# Shaping a minibinder against cyanobacterial thioredoxin

The starting design was a 67-residue minibinder whose three helices lay across the loops and adjoining helices of thioredoxin from Cyanobacteriota. All structures and binding effects described here were computed, and none was tested by experiment.

Target sequence: MVLSLNERSFKQEVLEATTPVLVNFWAPWCGICLLINPVLKGFEAEWGETVKIVGINADQTLKLASTYRIATLPTLILFDGGSIIHRIEGFQGRDDLTRELRSLLLTTQKSHSYSQLQPAINS

Starting binder: GKISKKEKKKIEKDIIDLFLKRAKKYFKKLGLSDEALEKLAKNFEILLRESSKEDVIKVYEYYKKQQ

The binder's first helix gathered Phe19, Arg22, Ala23 and Tyr26 around the target's Trp29. Its second helix set Phe44 and Leu47 against a nonpolar patch around target Ile32. Its third helix hydrogen-bonded to the target's backbone through Tyr62, Tyr63 and Gln66, and formed a salt bridge from Asp55 to target Arg94.

Each variant was an edit of the baseline, the best binder up to that point, and was judged against it.

## 1. Leu32Phe

Binder Leu32, in the loop after the first helix, rested on target Ala71. With phenylalanine there, predicted affinity was essentially unchanged, and the starting design remained the baseline. The ring spread across target Ile70, Ala71, Thr72 and Leu73, and contacts appeared elsewhere, but binder Arg22 left target Trp29 and binder Tyr26 left target Ala58 and Leu62. Gains and losses may have cancelled.

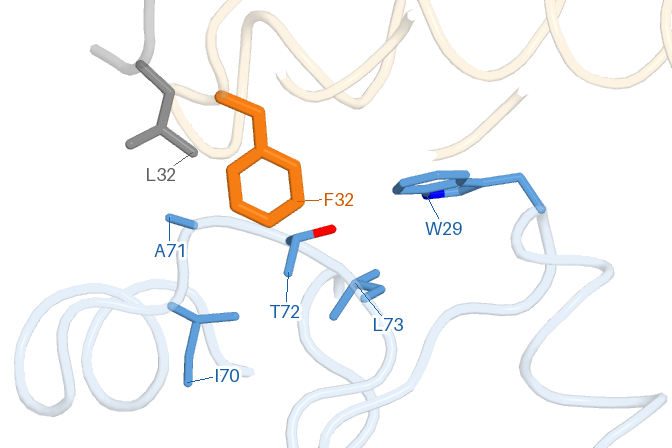
Leu32Phe beside target Trp29 and Ile70 through Leu73, with the old side chain in gray, the new one in orange and target residues in blue. Each close-up shows one of several predicted models, with close polar atoms joined by dashes; the discussion ignores those that don't recur across predictions.

## 2. Leu47Phe

On the binder's second helix, Leu47 lay against target Ile32, Leu35 and Gly93. The phenylalanine variant was predicted to bind far better and became the baseline. The ring kept those partners and also reached target Ile36, Phe91 and Gln92. It probably filled a hydrophobic hollow that leucine had only partly occupied, shielding more nonpolar surface from water.

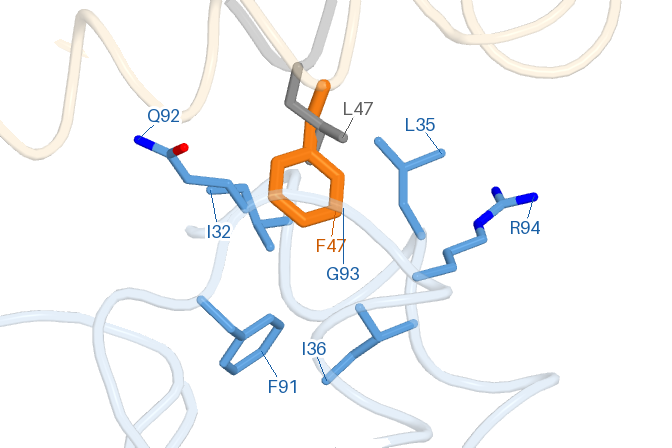
Leu47Phe among target Ile32, Leu35, Ile36 and Phe91 through Arg94.

## 3. Ala23Met

Ala23, on the binder's first helix, held its methyl group against target Trp29. Replacing it with methionine was computed to be strongly unfavorable, and the edit was dropped. Methionine still met Trp29 but found no new partner, while binder Phe47 lost touch with target Gln92. A long side chain in so close a spot may have wedged the surfaces apart.

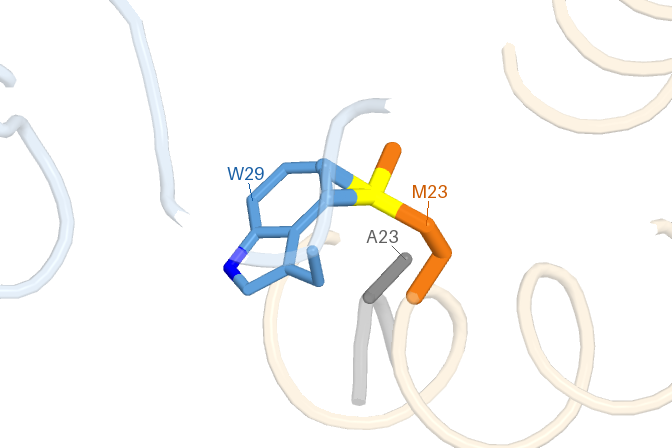
Ala23Met next to target Trp29.

## 4. Phe27Ile

Binder Phe27, a turn further along, only grazed target Ala71. Isoleucine left the modelled interaction about as strong as before and was not kept. It made no lasting target contact. Binder Leu30 picked up target Trp29 and Ala58, while the salt bridge to target Arg94 disappeared. The original ring apparently contributed little directly.

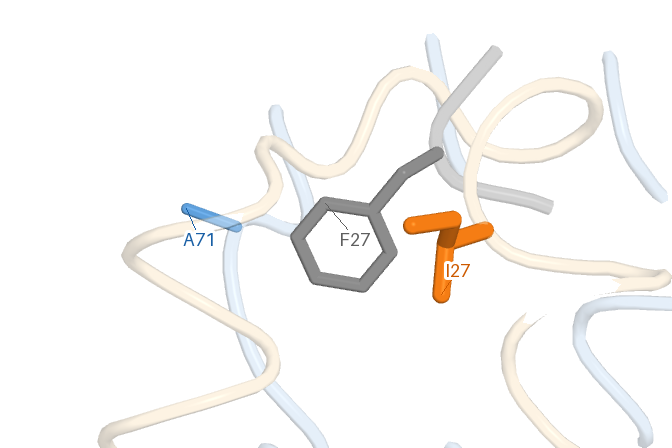
Phe27Ile near target Ala71.

## 5. Phe47Arg

Arginine replaced binder Phe47, which spanned target Ile32, Leu35, Ile36 and Phe91 through Gly93. Predicted affinity was lower, so phenylalanine stayed. Arginine hydrogen-bonded to the backbone of target Gln92 but gave up Leu35, Ile36 and Gly93. The bond probably could not repay the lost packing and the cost of bringing a charge into nonpolar surroundings.

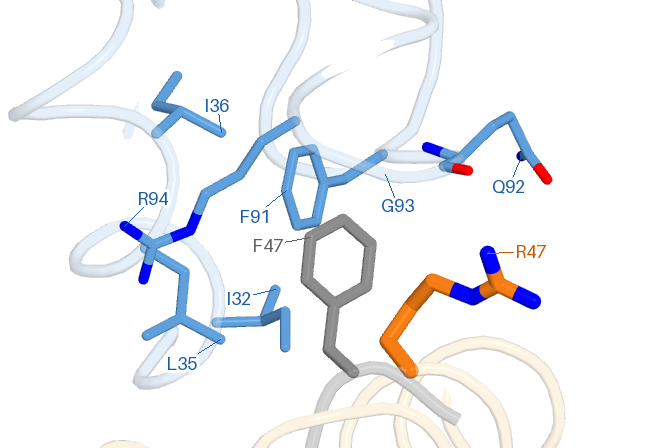
Phe47Arg with target Ile32, Leu35, Ile36 and Phe91 through Arg94.

## 6. Tyr26Trp

On the binder's first helix, Tyr26 touched target Trp29, Ala58 and Asp59 and hydrogen-bonded to the backbone of Ile70. With tryptophan, the modelled interaction got stronger, and this edit joined Leu47Phe in the baseline. The indole retained the packing, extended it to target Ile70 and Leu73, and bonded to the backbone of Ala58 instead. Binder Leu30 also gained target Ala65. The larger ring system seemed to fill the site better while still offering a hydrogen-bond donor.

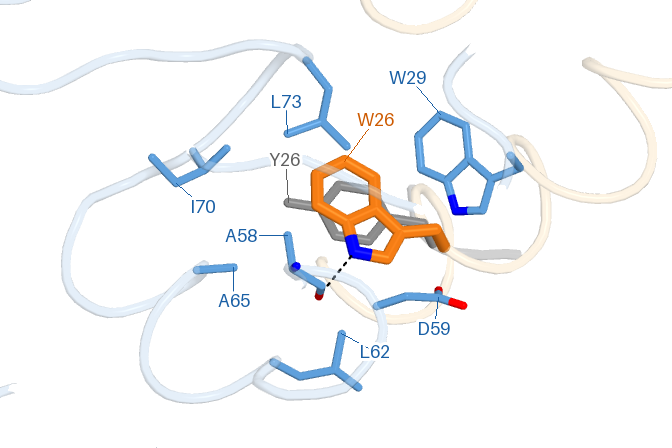
Tyr26Trp amid target Trp29, Ala58, Asp59, Ile70 and Leu73.

## 7. Glu50Asn

Glu50, late in the binder's second helix, had no consistent partner on the target. The asparagine variant was predicted to bind worse and was set aside. Yet the amide hydrogen-bonded to the backbone of target Gln92, and binder Leu40, Asn43 and Ile46 all gained contacts. These additions did not explain the result.

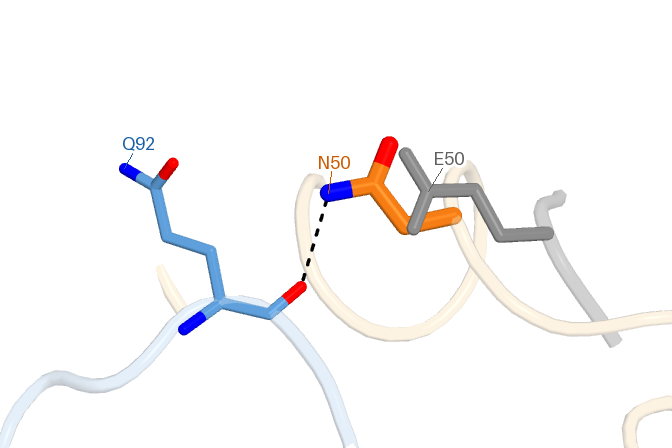
Glu50Asn beside target Gln92.

## 8. Leu30Met

Binder Leu30 leaned from the end of the first helix onto target Leu62, Ala65 and Ser66. Methionine was computed to be roughly neutral, and the baseline stood. It touched the same residues, suggesting that either nonpolar chain could cover this stretch of target helix.

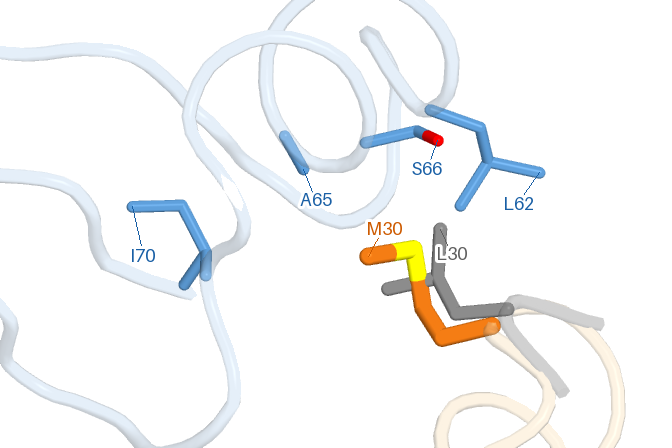
Leu30Met with target Leu62, Ala65, Ser66 and Ile70.

## 9. Phe44His

Phe44, on the binder's second helix, covered target Gly31 and Ile32. Histidine weakened the modelled interaction and was rejected. The smaller ring held Ile32 but lost Gly31, although binder Leu40 and Asn43 gained contacts with target Thr72 and Gly90, respectively. Because glycine has no side chain, a broad nonpolar ring can lie close against its backbone, and the more polar histidine was probably a poorer cover.

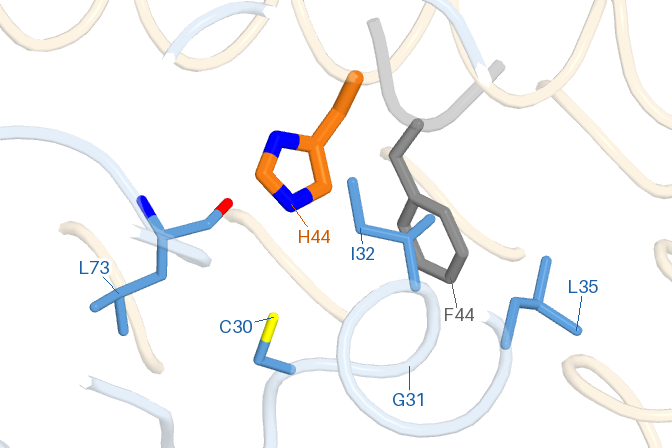
Phe44His near target Cys30, Gly31, Ile32, Leu35 and Leu73.

## 10. Lys24Arg

Lys24, on the binder's first helix, did not engage the target in any sustained way. Arginine made no appreciable difference to predicted affinity and was not adopted. It too stayed clear of the target, and conserving the charge outside the interface presumably disturbed little.

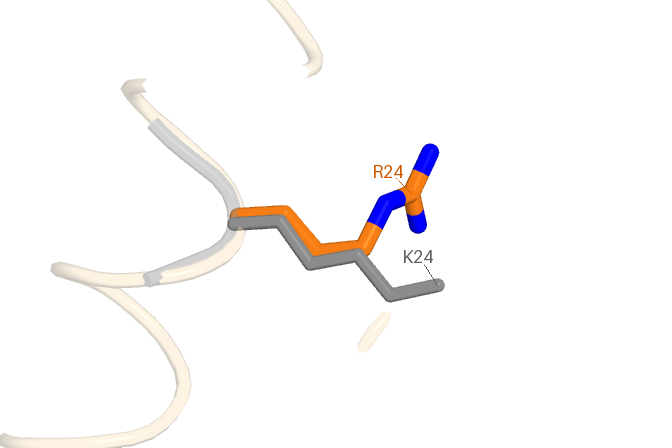
Lys24Arg, with no target residue near enough to be shown.

## 11. Leu40Val

From the second helix, binder Leu40 brushed target Trp29, Ile32, Thr72 and Leu73. Shortening it to valine was computed to be unfavorable, so leucine remained. Valine settled on Thr72 alone; binder Lys58 gained target Leu34, and binder Phe47 lost target Gln92. Leucine's light contacts may have mattered collectively, and valine, which branches close to the backbone, is also less suited to a helix.

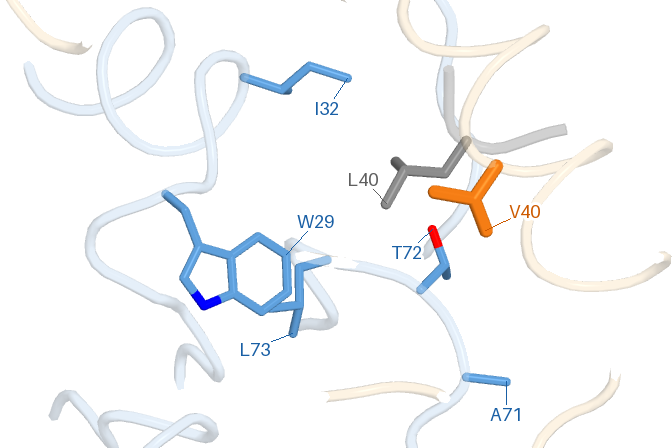
Leu40Val among target Trp29, Ile32, Ala71, Thr72 and Leu73.

## 12. Lys42Glu

This edit reversed the charge of Lys42, a residue of the binder's second helix with no regular target contact. The variant was predicted to bind about as well as the baseline, which was retained. Glutamate found no partner either, so charge at this position probably mattered little.

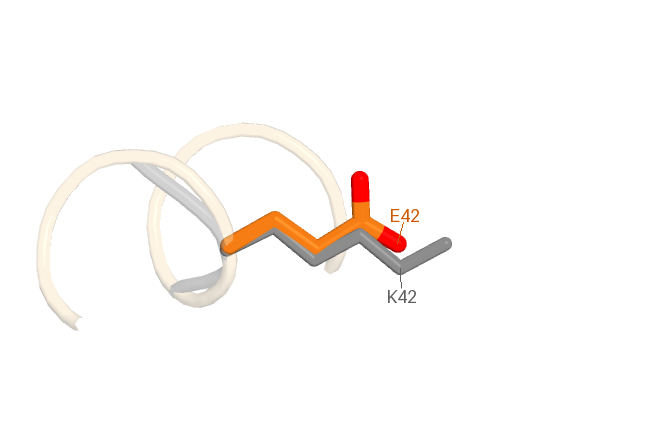
Lys42Glu, with no target residue within drawing range.

## 13. Asn43Ile

The neighboring binder residue, Asn43, touched target Ile32 and hydrogen-bonded to the backbone of Phe91. With isoleucine, predicted affinity held roughly level, and the edit was not carried forward. Isoleucine lost the bond but lay against target Ile32 and Gly90, so added packing may have offset the polar interaction.

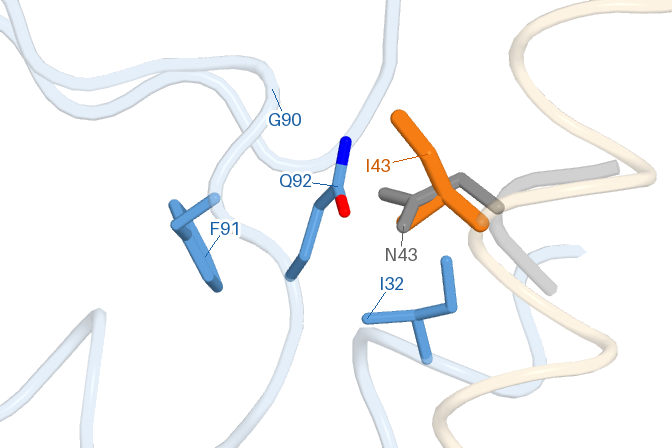
Asn43Ile beside target Ile32, Gly90, Phe91 and Gln92.

## 14. Phe47Tyr

Tyrosine added a hydroxyl to binder Phe47, which sat between target Ile32, Leu35 and Ile36 and the loop from Phe91 to Gly93. The modelled interaction got weaker, and phenylalanine was kept. Tyrosine bonded to the backbone of target Gly93 but no longer reached Ile36, Phe91 or Gln92. Satisfying the hydroxyl may have pulled the ring from its seat, trading packing for a hydrogen bond much as arginine had.

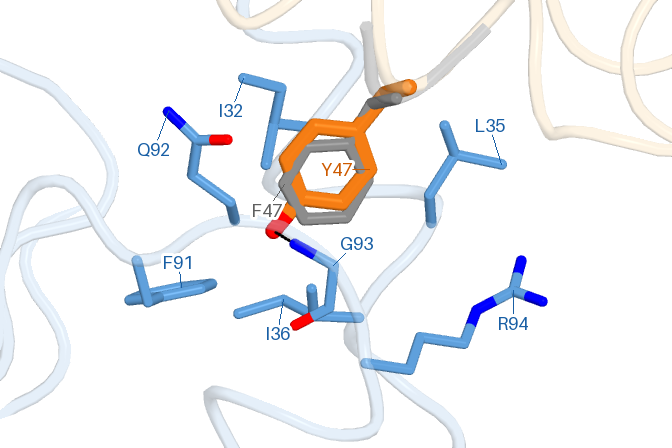
Phe47Tyr among target Ile32, Leu35, Ile36 and Phe91 through Arg94.

## 15. Ser51Asn

Ser51, in the loop before the binder's third helix, made only glancing contact with target Leu35 and Arg94. Asparagine lowered predicted affinity and was discarded. It pressed against Leu35 and hydrogen-bonded to Arg94, so the contacts offered no clear reason for the decline.

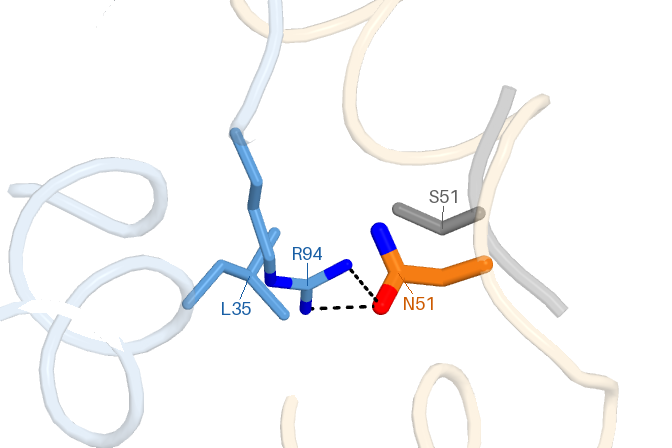
Ser51Asn near target Leu35 and Arg94.

## 16. Lys58Leu

Lys58, on the binder's third helix, lacked a stable target contact. The change to leucine was computed to be about neutral, leaving the baseline as it was. Leucine merely skimmed target Leu34, probably burying too little surface to matter.

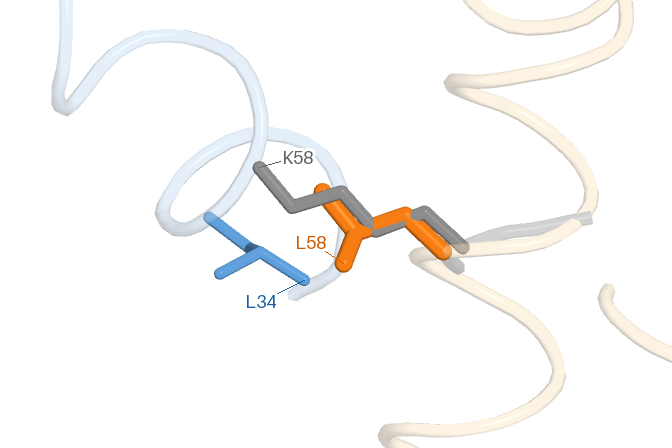
Lys58Leu next to target Leu34.

## 17. Phe44Ile

Isoleucine replaced the ring of binder Phe44 over target Gly31 and Ile32. This variant was predicted to bind worse and was not retained. Like histidine, isoleucine kept Ile32 and lost Gly31. Despite some gains elsewhere, binder Trp26 lost target Asp59, binder Phe47 lost target Gln92, and binder Asn43 lost its hydrogen bond. Hydrophobicity alone seemed insufficient without phenylalanine's breadth and flat shape.

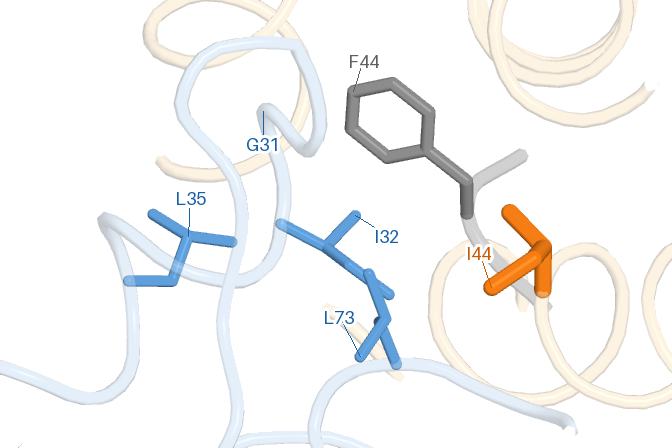
Phe44Ile with target Gly31, Ile32, Leu35 and Leu73.

## 18. Phe27Trp

In this baseline, Phe27 on the binder's first helix lightly touched target Trp29 and Ala71. Enlarging it to tryptophan was computed to be unfavorable, and the edit was left out. The indole lay against target Trp29 and Thr72, but binder Arg22, Trp26 and Leu30 lost target Trp29, Ile70 and Ala65, respectively. Since the smaller isoleucine had been tolerated, the extra bulk probably displaced its neighbors.

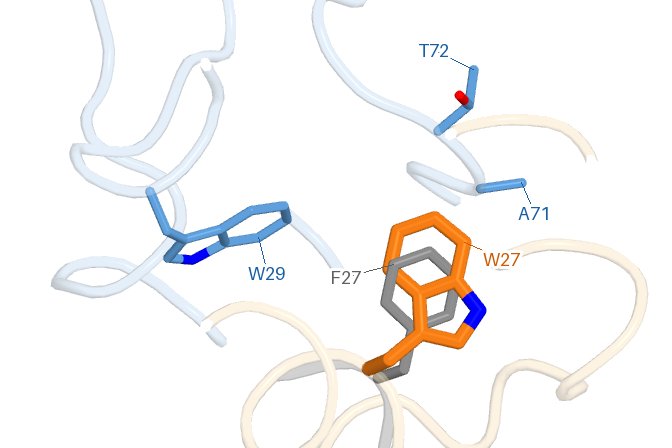
Phe27Trp beside target Trp29, Ala71 and Thr72.

## The final design

The best design carried Tyr26Trp + Leu47Phe. It was predicted to bind far better than the starting design, and its interface was modelled with confidence.

Final binder: GKISKKEKKKIEKDIIDLFLKRAKKWFKKLGLSDEALEKLAKNFEIFLRESSKEDVIKVYEYYKKQQ

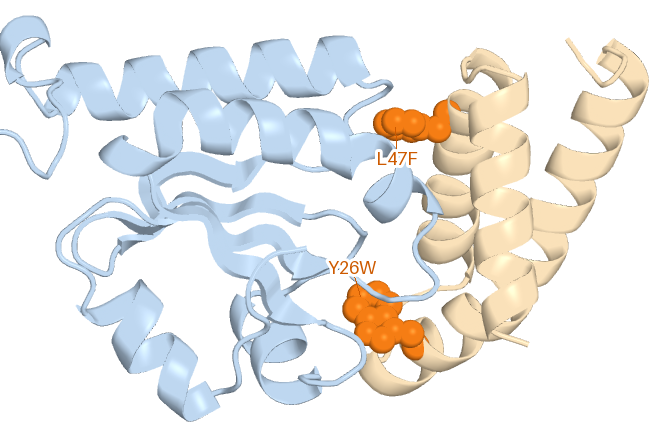
The whole final complex, with the target in pale blue, the binder in pale orange and the Tyr26Trp + Leu47Phe side chains as orange spheres.

## What this target wants from a binder

The predictions favored aromatic side chains fitted to particular nonpolar sites. The largest gain came from phenylalanine at binder position 47, against target Ile32, Leu35, Ile36 and Phe91, where leucine, arginine and tyrosine all fared less well. Tryptophan was preferred to tyrosine at binder position 26, between target Trp29, Ala58 and Ile70. At binder position 44, phenylalanine covered target Gly31 and Ile32 better than histidine or isoleucine.

Around these anchors, the models favored keeping the binder's small Ala23 against target Trp29, and leucine over valine at binder position 40. Binder Tyr62, Tyr63 and Gln66 supplied hydrogen bonds to the target backbone around Pro28 to Gly31, and binder Arg22 and Asp55 formed salt bridges with target Asp59 and Arg94, though no edit tested these binder residues directly.

The predictions argued against added bulk at binder positions 23 and 27, and against exchanging an anchor's packing for a polar contact. Asparagine at binder position 50 or 51 was also disfavored despite new hydrogen bonds, while the edits at peripheral positions 24, 42 and 58 changed little. Predicted affinity rose where a larger ring extended a side chain's existing packing without costing its neighbors theirs.